A minibinder interface on subtilisin inhibitor 1

The surface of subtilisin inhibitor 1 covered by the binder consisted of an exposed loop, the strands beside it and part of a second loop. It offered backbone groups for strand pairing, a hydrophobic patch and a polar flank bearing positive charge. The target comes from a flowering plant, and the binder was a 90-residue miniprotein. All structures and effects on binding described here were computed by prediction, and none was measured.

Target sequence: MTEENRQFRQSHRTELGGDEERRALKNAWPEVVGLTAEDAEKRIKEDKPEAHVQVVPPNHFVTADYNEGRVRIFINLSGRVLKAPVIG

Starting binder sequence: QEAEMVEFVKYILSDPEVRRLLAELASYQGKRPKGEYTKERFDKIFEIGDKLKEQVRSLGFEAEIEYILEEDESGDYLTAEVAVKARPLQ

This is the structural model for those sequences.
């Protein structure tokens, strides 16, 4: 009788805690520097599927506001990621 | 060529009035409940954008402003977002 309650509780807690907390804490993607914007976006969306990705070419400028749902990807003229994208 | 494009954007961003206009714009845009995006708020965003185009032109460049509006999956929030493309006059 107590064994069924233990099984239920274990499956709920053990499965998700670590990986989801690590994804929730990730706020930067230094590993995509040098990739194309397309590949960087794919990688970012693996960690943050709901992210609004804004690609910023070198002849563009943007506001300095903060948006926790946004990840800006600054690219050079060859279309490669210039610096680590961050949430904001 | 790439250095020159980066340098003229840096020059534009160093202008105090451009900085003021971008800060003002940032206070009106962003992710918000849909009802906060009234006609008055959109009109203000466009007004600041027009002033920004004029200021960039006064510095010797042309500006094209992208106005982007996205709805979240729930339909409860809108995100307004602005990016400015700048280029030399010639």
């Amino acid at each position: 009788m107590t064994e069924e309650n233990r099984q239920f509780r274990q499956s709920h807690r053990t499965e998700l805690g670590g990986d989801e907390e690590r994804r929730a804490l990730k706020n930067a993607w230094p590993e995509v520097v040098g990739l194309t914007a397309e590949d960087a976006e794919k990688r970012i969306k693996e960690d943050k599927p709901e992210a609004h990705v804004q690609v910023v070419p070198p002849n563009h400028f943007v506001t300095a506001d903060y948006n926790e749902g946004r990840v800006r990807i600054f690219i050079n003229l060859s279309g490669r990621v210039l610096k680590a994208p961050v949430i904001g | 060529q790439e250095a020159e494009m980066v340098e003229f954007v840096k020059y534009i961003l160093s202008d105090p009035e451009v900085r003021r206009l971008l800060a003002e714009l940032a206070s009106y845009q962003g992710k918000r409940p849909k009802g906060e995006y009234t006609k008055e708020r959109f009109d203000k965003i466009f007004e600041i954008g027009d002033k920004l185009k004029e200021q960039v032109r006064s510095l010797g460049f042309e500006a094209e402003i992208e106005y982007i509006l996205e709805e979240d999956e729930s339909g409860d929030y809108l995100t307004a977002e602005v990016a400015v493309k700048a280029r030399p006059l010639q």

In the starting model, Val84 and Ala86 in the binder's third strand paired with the backbone of target Phe61 and Asn59. The binder's first two helices gathered around Phe61, while its Glu70 and Glu81 faced target His52 and Arg70. Each candidate was made from the current lead, initially this design, and compared with it.

1. The first candidate changed alanine 83 to isoleucine and alanine 86 to threonine, both in the third strand. Ala83 had only grazed target Gln54, Phe61 and Val62, and Ala86 had shared a backbone hydrogen bond with target Asn59. The candidate ranked better and became the current lead. Ile83 rested against target His60 and Val62, while Thr86 kept the backbone pairing, added hydrogen bonds to Asn59 and touched Phe61. Fuller packing or the added bonds could have accounted for the gain.

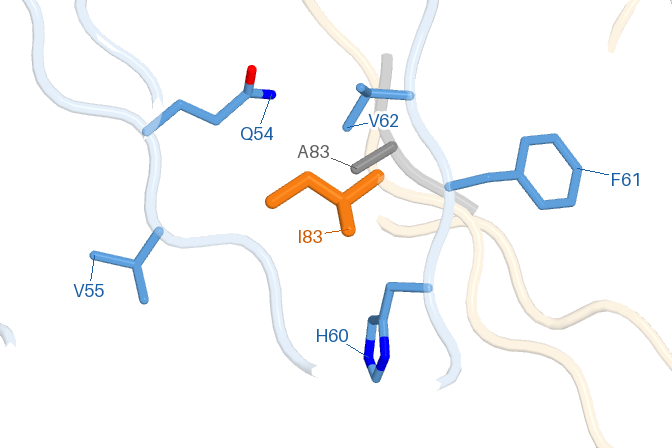
Alanine 83 to isoleucine, with the old side chain in gray, the new one in orange and target residues, including His60 and Val62, in blue. Only one of the repeated predictions is pictured each time, with dashes for its possible hydrogen bonds; the text counts only contacts that most of the models share.

2. Glutamate 81, in the third strand, was mutated to histidine. In the current lead it hydrogen-bonded to target His52 and Gln54 and formed a salt bridge with target Arg70. The mutation was predicted to weaken binding greatly, and the binder could no longer be placed reliably. A largely neutral ring was probably a poor substitute for a carboxylate beside the arginine.

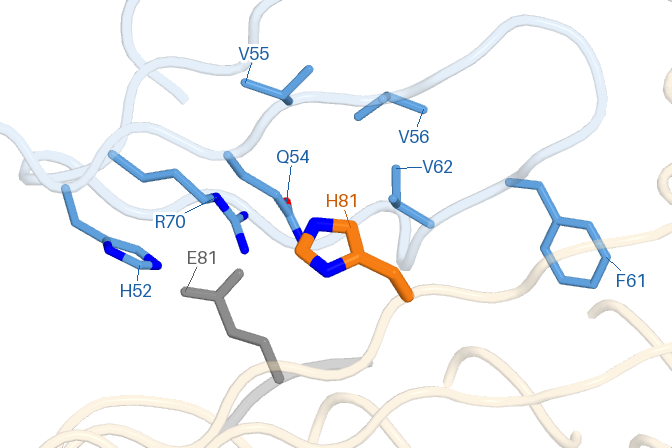
Glutamate 81 to histidine, overlaid on the lead's pose near target His52, Gln54 and Arg70.

3. In the third helix, leucine 52, which lay against target Phe61, was changed to tyrosine. This candidate ranked far lower and yielded no dependable model of the complex. The larger, more polar side chain may have crowded the hydrophobic pocket that received Phe61.

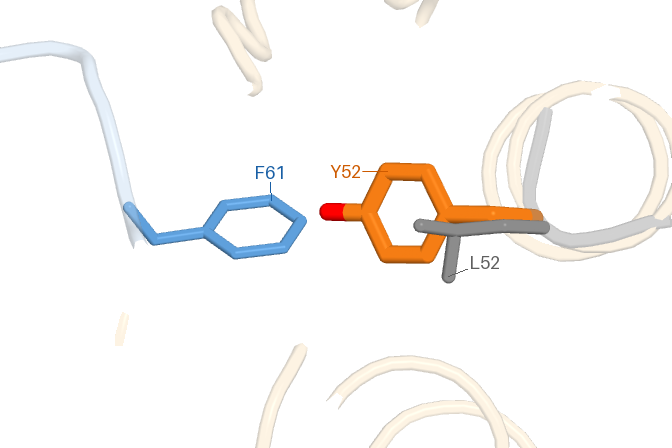
Leucine 52 to tyrosine, overlaid on the lead's pose beside target Phe61.

4. Isoleucine 12 to glutamate and leucine 13 to methionine altered two first-helix residues that also touched target Phe61. The pair ranked far worse, leaving the binder's position uncertain. Burying a charge beside a phenyl ring was the likelier penalty, although a contribution from the methionine could not be excluded.

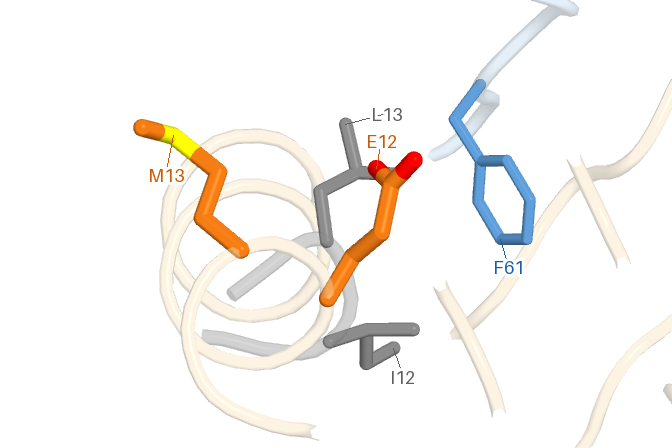
Isoleucine 12 to glutamate and leucine 13 to methionine, superimposed on the lead's pose at target Phe61.

5. Glutamate 2 to methionine, in the first helix, was combined with glutamate 81 to serine. Glu2 had contacted target Asn76 and Leu77 and hydrogen-bonded to the latter's backbone, while Glu81 had engaged target His52, Gln54 and Arg70. Predicted binding weakened sharply, and no convincing arrangement emerged. Loss of the charge at position 81 would fit candidate 2, but both mutations removed a carboxylate and either could have been responsible.

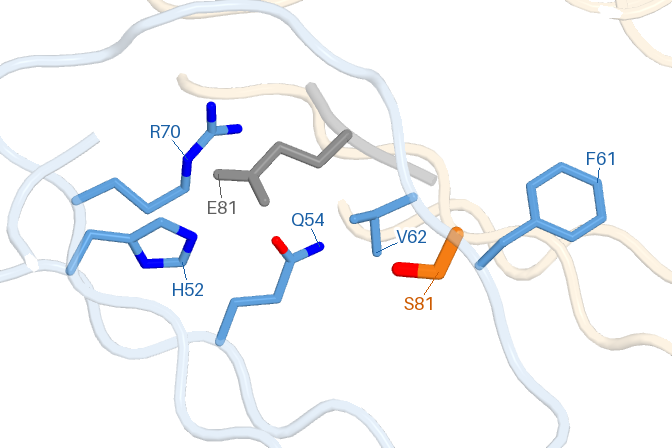
Glutamate 81 to serine, placed on the lead's pose near target His52, Gln54 and Arg70.

6. Glutamate 2 to glutamine was paired with lysine 85 to serine in the third strand. The original residues had met the target at Asn76 and Leu77, and at His60, respectively. The candidate ranked far lower, with no trustworthy placement. Serine may have been too short to cover His60, or the charge of Glu2 may have mattered, since neither position was tested alone.

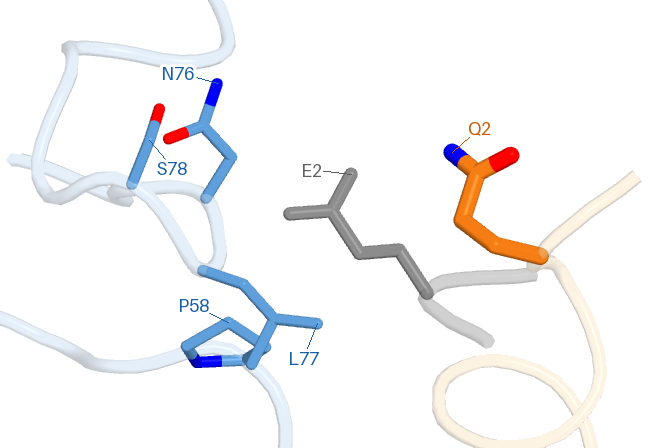
Glutamate 2 to glutamine, overlaid on the lead's pose near target Pro58, Asn76 and Leu77.

7. Glutamate 70 to valine, in the second strand, accompanied glutamate 81 to aspartate. Both glutamates had hydrogen-bonded to target His52, and Glu81 had also reached target Gln54 and Arg70. The ranking was essentially unchanged, so the current lead was retained. Val70 touched His52 without a hydrogen bond, and Asp81 kept the links to Gln54 and Arg70 but lay near the like charge of target Asp65. The mutations might each have been neutral, or their effects might have cancelled.

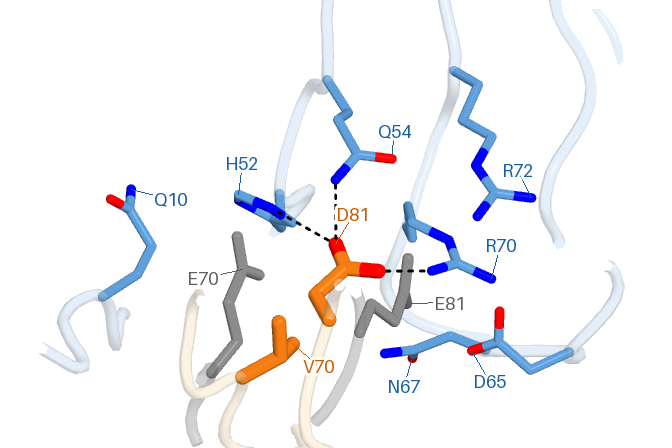
Glutamate 81 to aspartate and glutamate 70 to valine near target His52, Gln54, Asp65 and Arg70, with the earlier binder overlaid on the new pose.

8. Glutamate 81 to aspartate was then made alone, shortening the side chain that had linked target His52, Gln54 and Arg70. This candidate ranked far better and was carried forward as the current lead. Asp81 retained only the salt bridge to Arg70, and binder Ala26 gained contact with target Asp65. The shorter acid may have preserved the charge pair while letting the binder sit more comfortably. By comparison, valine at position 70 had erased this gain in candidate 7, plausibly because it could not hydrogen-bond to His52.

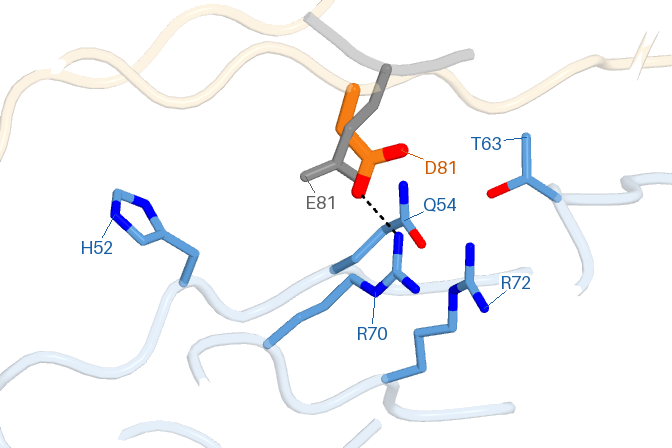
Glutamate 81 to aspartate, with target His52, Gln54, Arg70 and Arg72.

9. Leucine 22 to histidine, in the second helix, was introduced with lysine 85 to glutamate. Leu22 had bordered target Phe61, and Lys85 had lain along target His60. The modelled interface deteriorated. Glu85 still touched His60, and His22 spanned target Phe61, Val62 and Thr63, hydrogen-bonding to the Val62 backbone. However, binder Ile12 lost contact with Phe61, as did binder Ala26 with target Asp65. A polar ring may have disturbed the hydrophobic cluster, though the charge reversal could also have contributed.

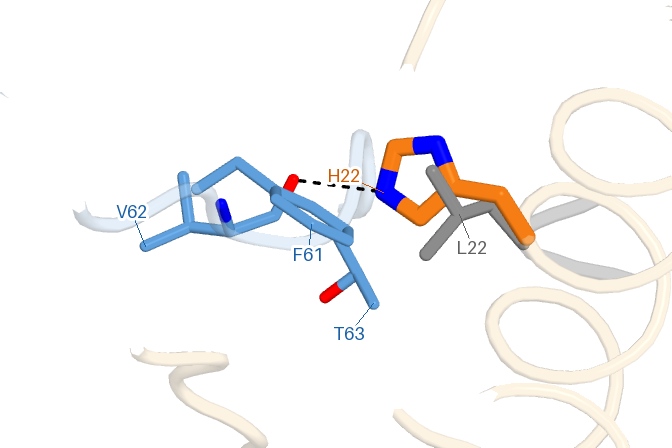
Leucine 22 to histidine beside target Phe61, Val62 and Thr63, with the earlier binder overlaid on the new pose.

10. Valine 82 to tryptophan and threonine 86 to alanine both fell in the third strand. The Val82 backbone had hydrogen-bonded to target Gln54, while Thr86 had bonded to target Asn59 and touched target Phe61. The candidate ranked far worse and could not be positioned with confidence. The bulky indole may have disrupted the strand's fit, or the threonine's contacts may have been missed.

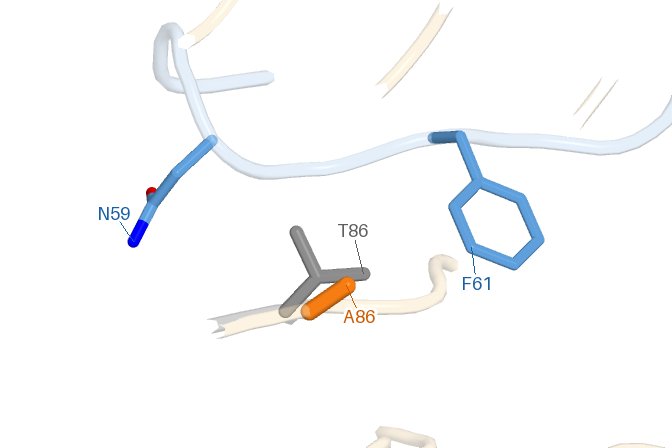
Threonine 86 to alanine, superimposed on the lead's pose beside target Asn59 and Phe61.

11. Glycine 35 to serine was combined with valine 56 to isoleucine. Gly35 lay in a loop without persistent target contact, and Val56, in the third helix, only brushed target Phe61. The modelled interface deteriorated markedly. Ile56 now pressed against Phe61, but binder Ala26 left target Thr63 and Asp65, and binder Val82 lost its bond to target Gln54. An overfilled pocket or a loop deprived of glycine's flexibility could have caused these losses.

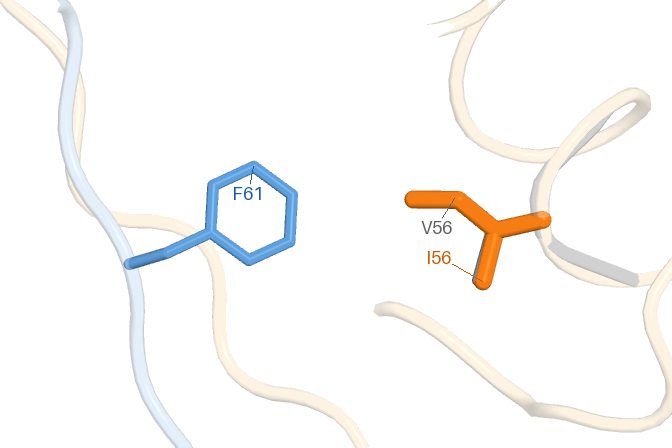
Valine 56 to isoleucine beside target Phe61, with the earlier binder superimposed on the new pose.

12. Valine 84 to tyrosine and threonine 86 to glutamine changed the third-strand residues paired with the backbone of target Phe61 and Asn59. Both had also packed against Phe61. Binding was predicted to be much weaker, and no reliable complex was obtained. Larger side chains here probably obstructed the close approach that strand pairing requires, though their separate effects were unknown.

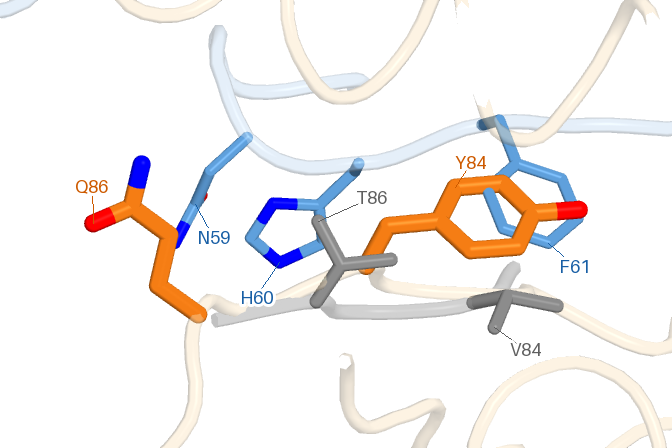
Valine 84 to tyrosine and threonine 86 to glutamine, placed on the lead's pose along target Asn59, His60 and Phe61.

13. Isoleucine 68, a second-strand residue in marginal contact with target Gln54, was mutated to alanine. The candidate ranked far lower, and its binding geometry was unresolved. So slight a contact did not explain the result, and the isoleucine may instead have supported the binder's own sheet.

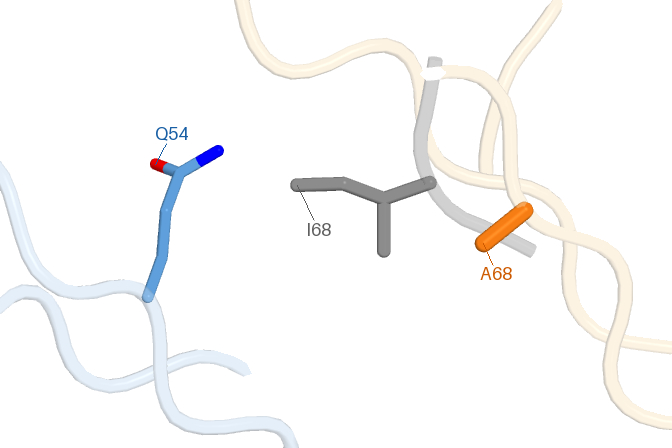
Isoleucine 68 to alanine, overlaid on the lead's pose near target Gln54.

14. Leucine 22 to phenylalanine was paired with isoleucine 83 to valine. Leu22 had touched target Phe61, and Ile83 had covered target Val56, His60 and Val62. Together they ranked far worse. The binder shifted, with Phe22 extending across target Phe61 to Thr63 and Val83 exchanging Val56 for target Gln54, while binder Ala26 and Val82 lost target contacts. Added bulk in the helix, reduced bulk in the strand, or both may have unseated it.

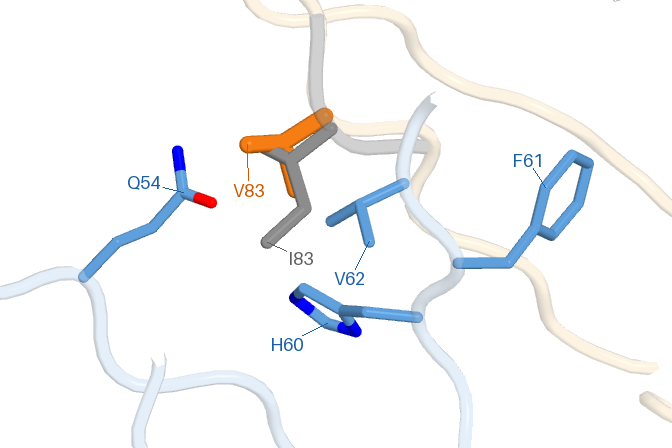
Isoleucine 83 to valine near target Gln54, His60 and Val62, with the earlier binder overlaid on the new pose.

15. Lysine 53 to glutamate, in the third helix, accompanied valine 82 to isoleucine. Lys53 had made no lasting target contact, whereas the Val82 backbone had bonded to target Gln54. Predicted binding weakened substantially. In the displaced binder, Ile82 touched target Thr63, Asp81 approached the like charge of target Asp65, and Ala26 lost both of those target residues. As in candidate 10, a larger residue at position 82 may have fitted poorly, although an indirect effect of the charge reversal remained possible.

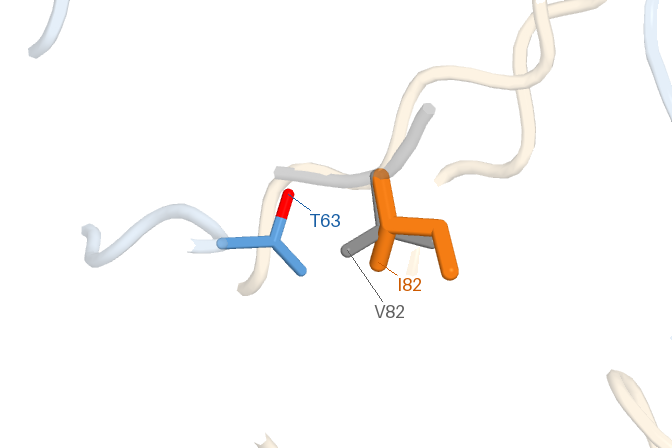
Valine 82 to isoleucine beside target Thr63, with the earlier binder superimposed on the new pose.

16. Glutamine 1 to serine was combined with threonine 86 to alanine. The terminal Gln1 had no consistent target partner, while Thr86 had hydrogen-bonded to target Asn59 and touched target Phe61. The candidate ranked higher and became the current lead. Ser1 likewise found no steady partner, and Ala86 kept only the backbone pairing with Asn59, so the contacts did not explain the gain. The threonine's extra bonds appeared dispensable, which pointed, without proof, to Ile83 as the useful mutation in candidate 1 and Trp82 as the damaging one in candidate 10.

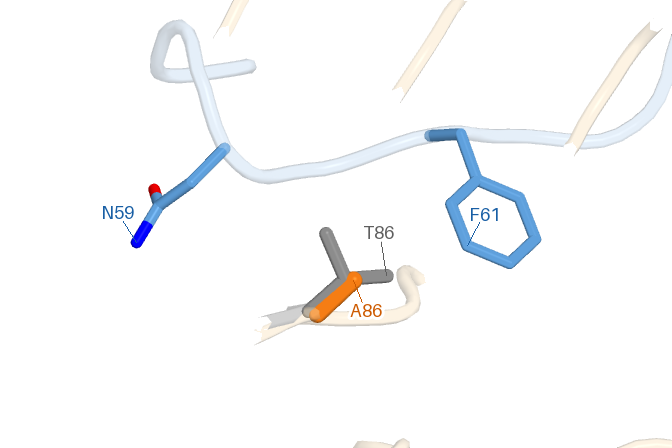
Threonine 86 to alanine, with target Asn59 and Phe61.

Candidate 16 was the best design overall and ranked far better than the start. It carried glutamine 1 to serine, glutamate 81 to aspartate and alanine 83 to isoleucine, and its interface was predicted with confidence.

Final binder sequence: SEAEMVEFVKYILSDPEVRRLLAELASYQGKRPKGEYTKERFDKIFEIGDKLKEQVRSLGFEAEIEYILEEDESGDYLTADVIVKARPLQ

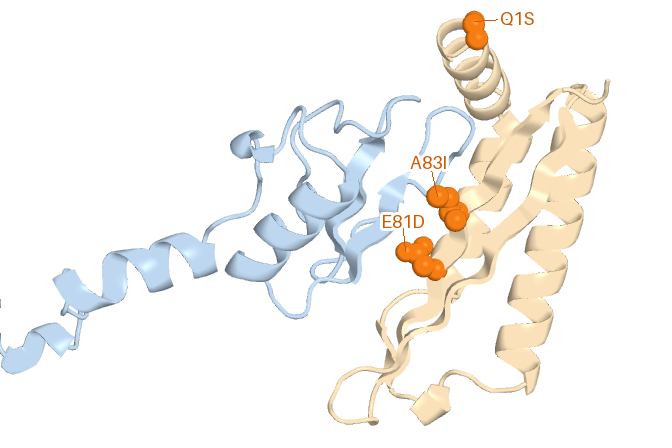
The final complex, with the target in pale blue, the binder in pale orange and side chains that differ from the start as orange spheres.

The predictions favored a binder that paired a strand with target Asn59 and Phe61 through compact residues, Ala86 and Val84, and enclosed the Phe61 ring with the aliphatic Ile12, Leu13, Leu22 and Leu52. Along that strand they preferred isoleucine at position 83, covering target Val56, His60 and Val62, and valine at 82, with its backbone bonded to target Gln54. On the polar flank, the clearest preferences were a short acid at binder position 81, opposite target Arg70, and a hydrogen-bonding glutamate at 70, opposite target His52. Binder Ile68 was best retained, as were Glu2 and Lys85 on the weaker evidence of paired mutations. The predictions disfavored candidates that removed the charge at 81, brought polar or bulkier residues around Phe61, or enlarged positions 82 and 84, even where a new side chain gained contacts of its own.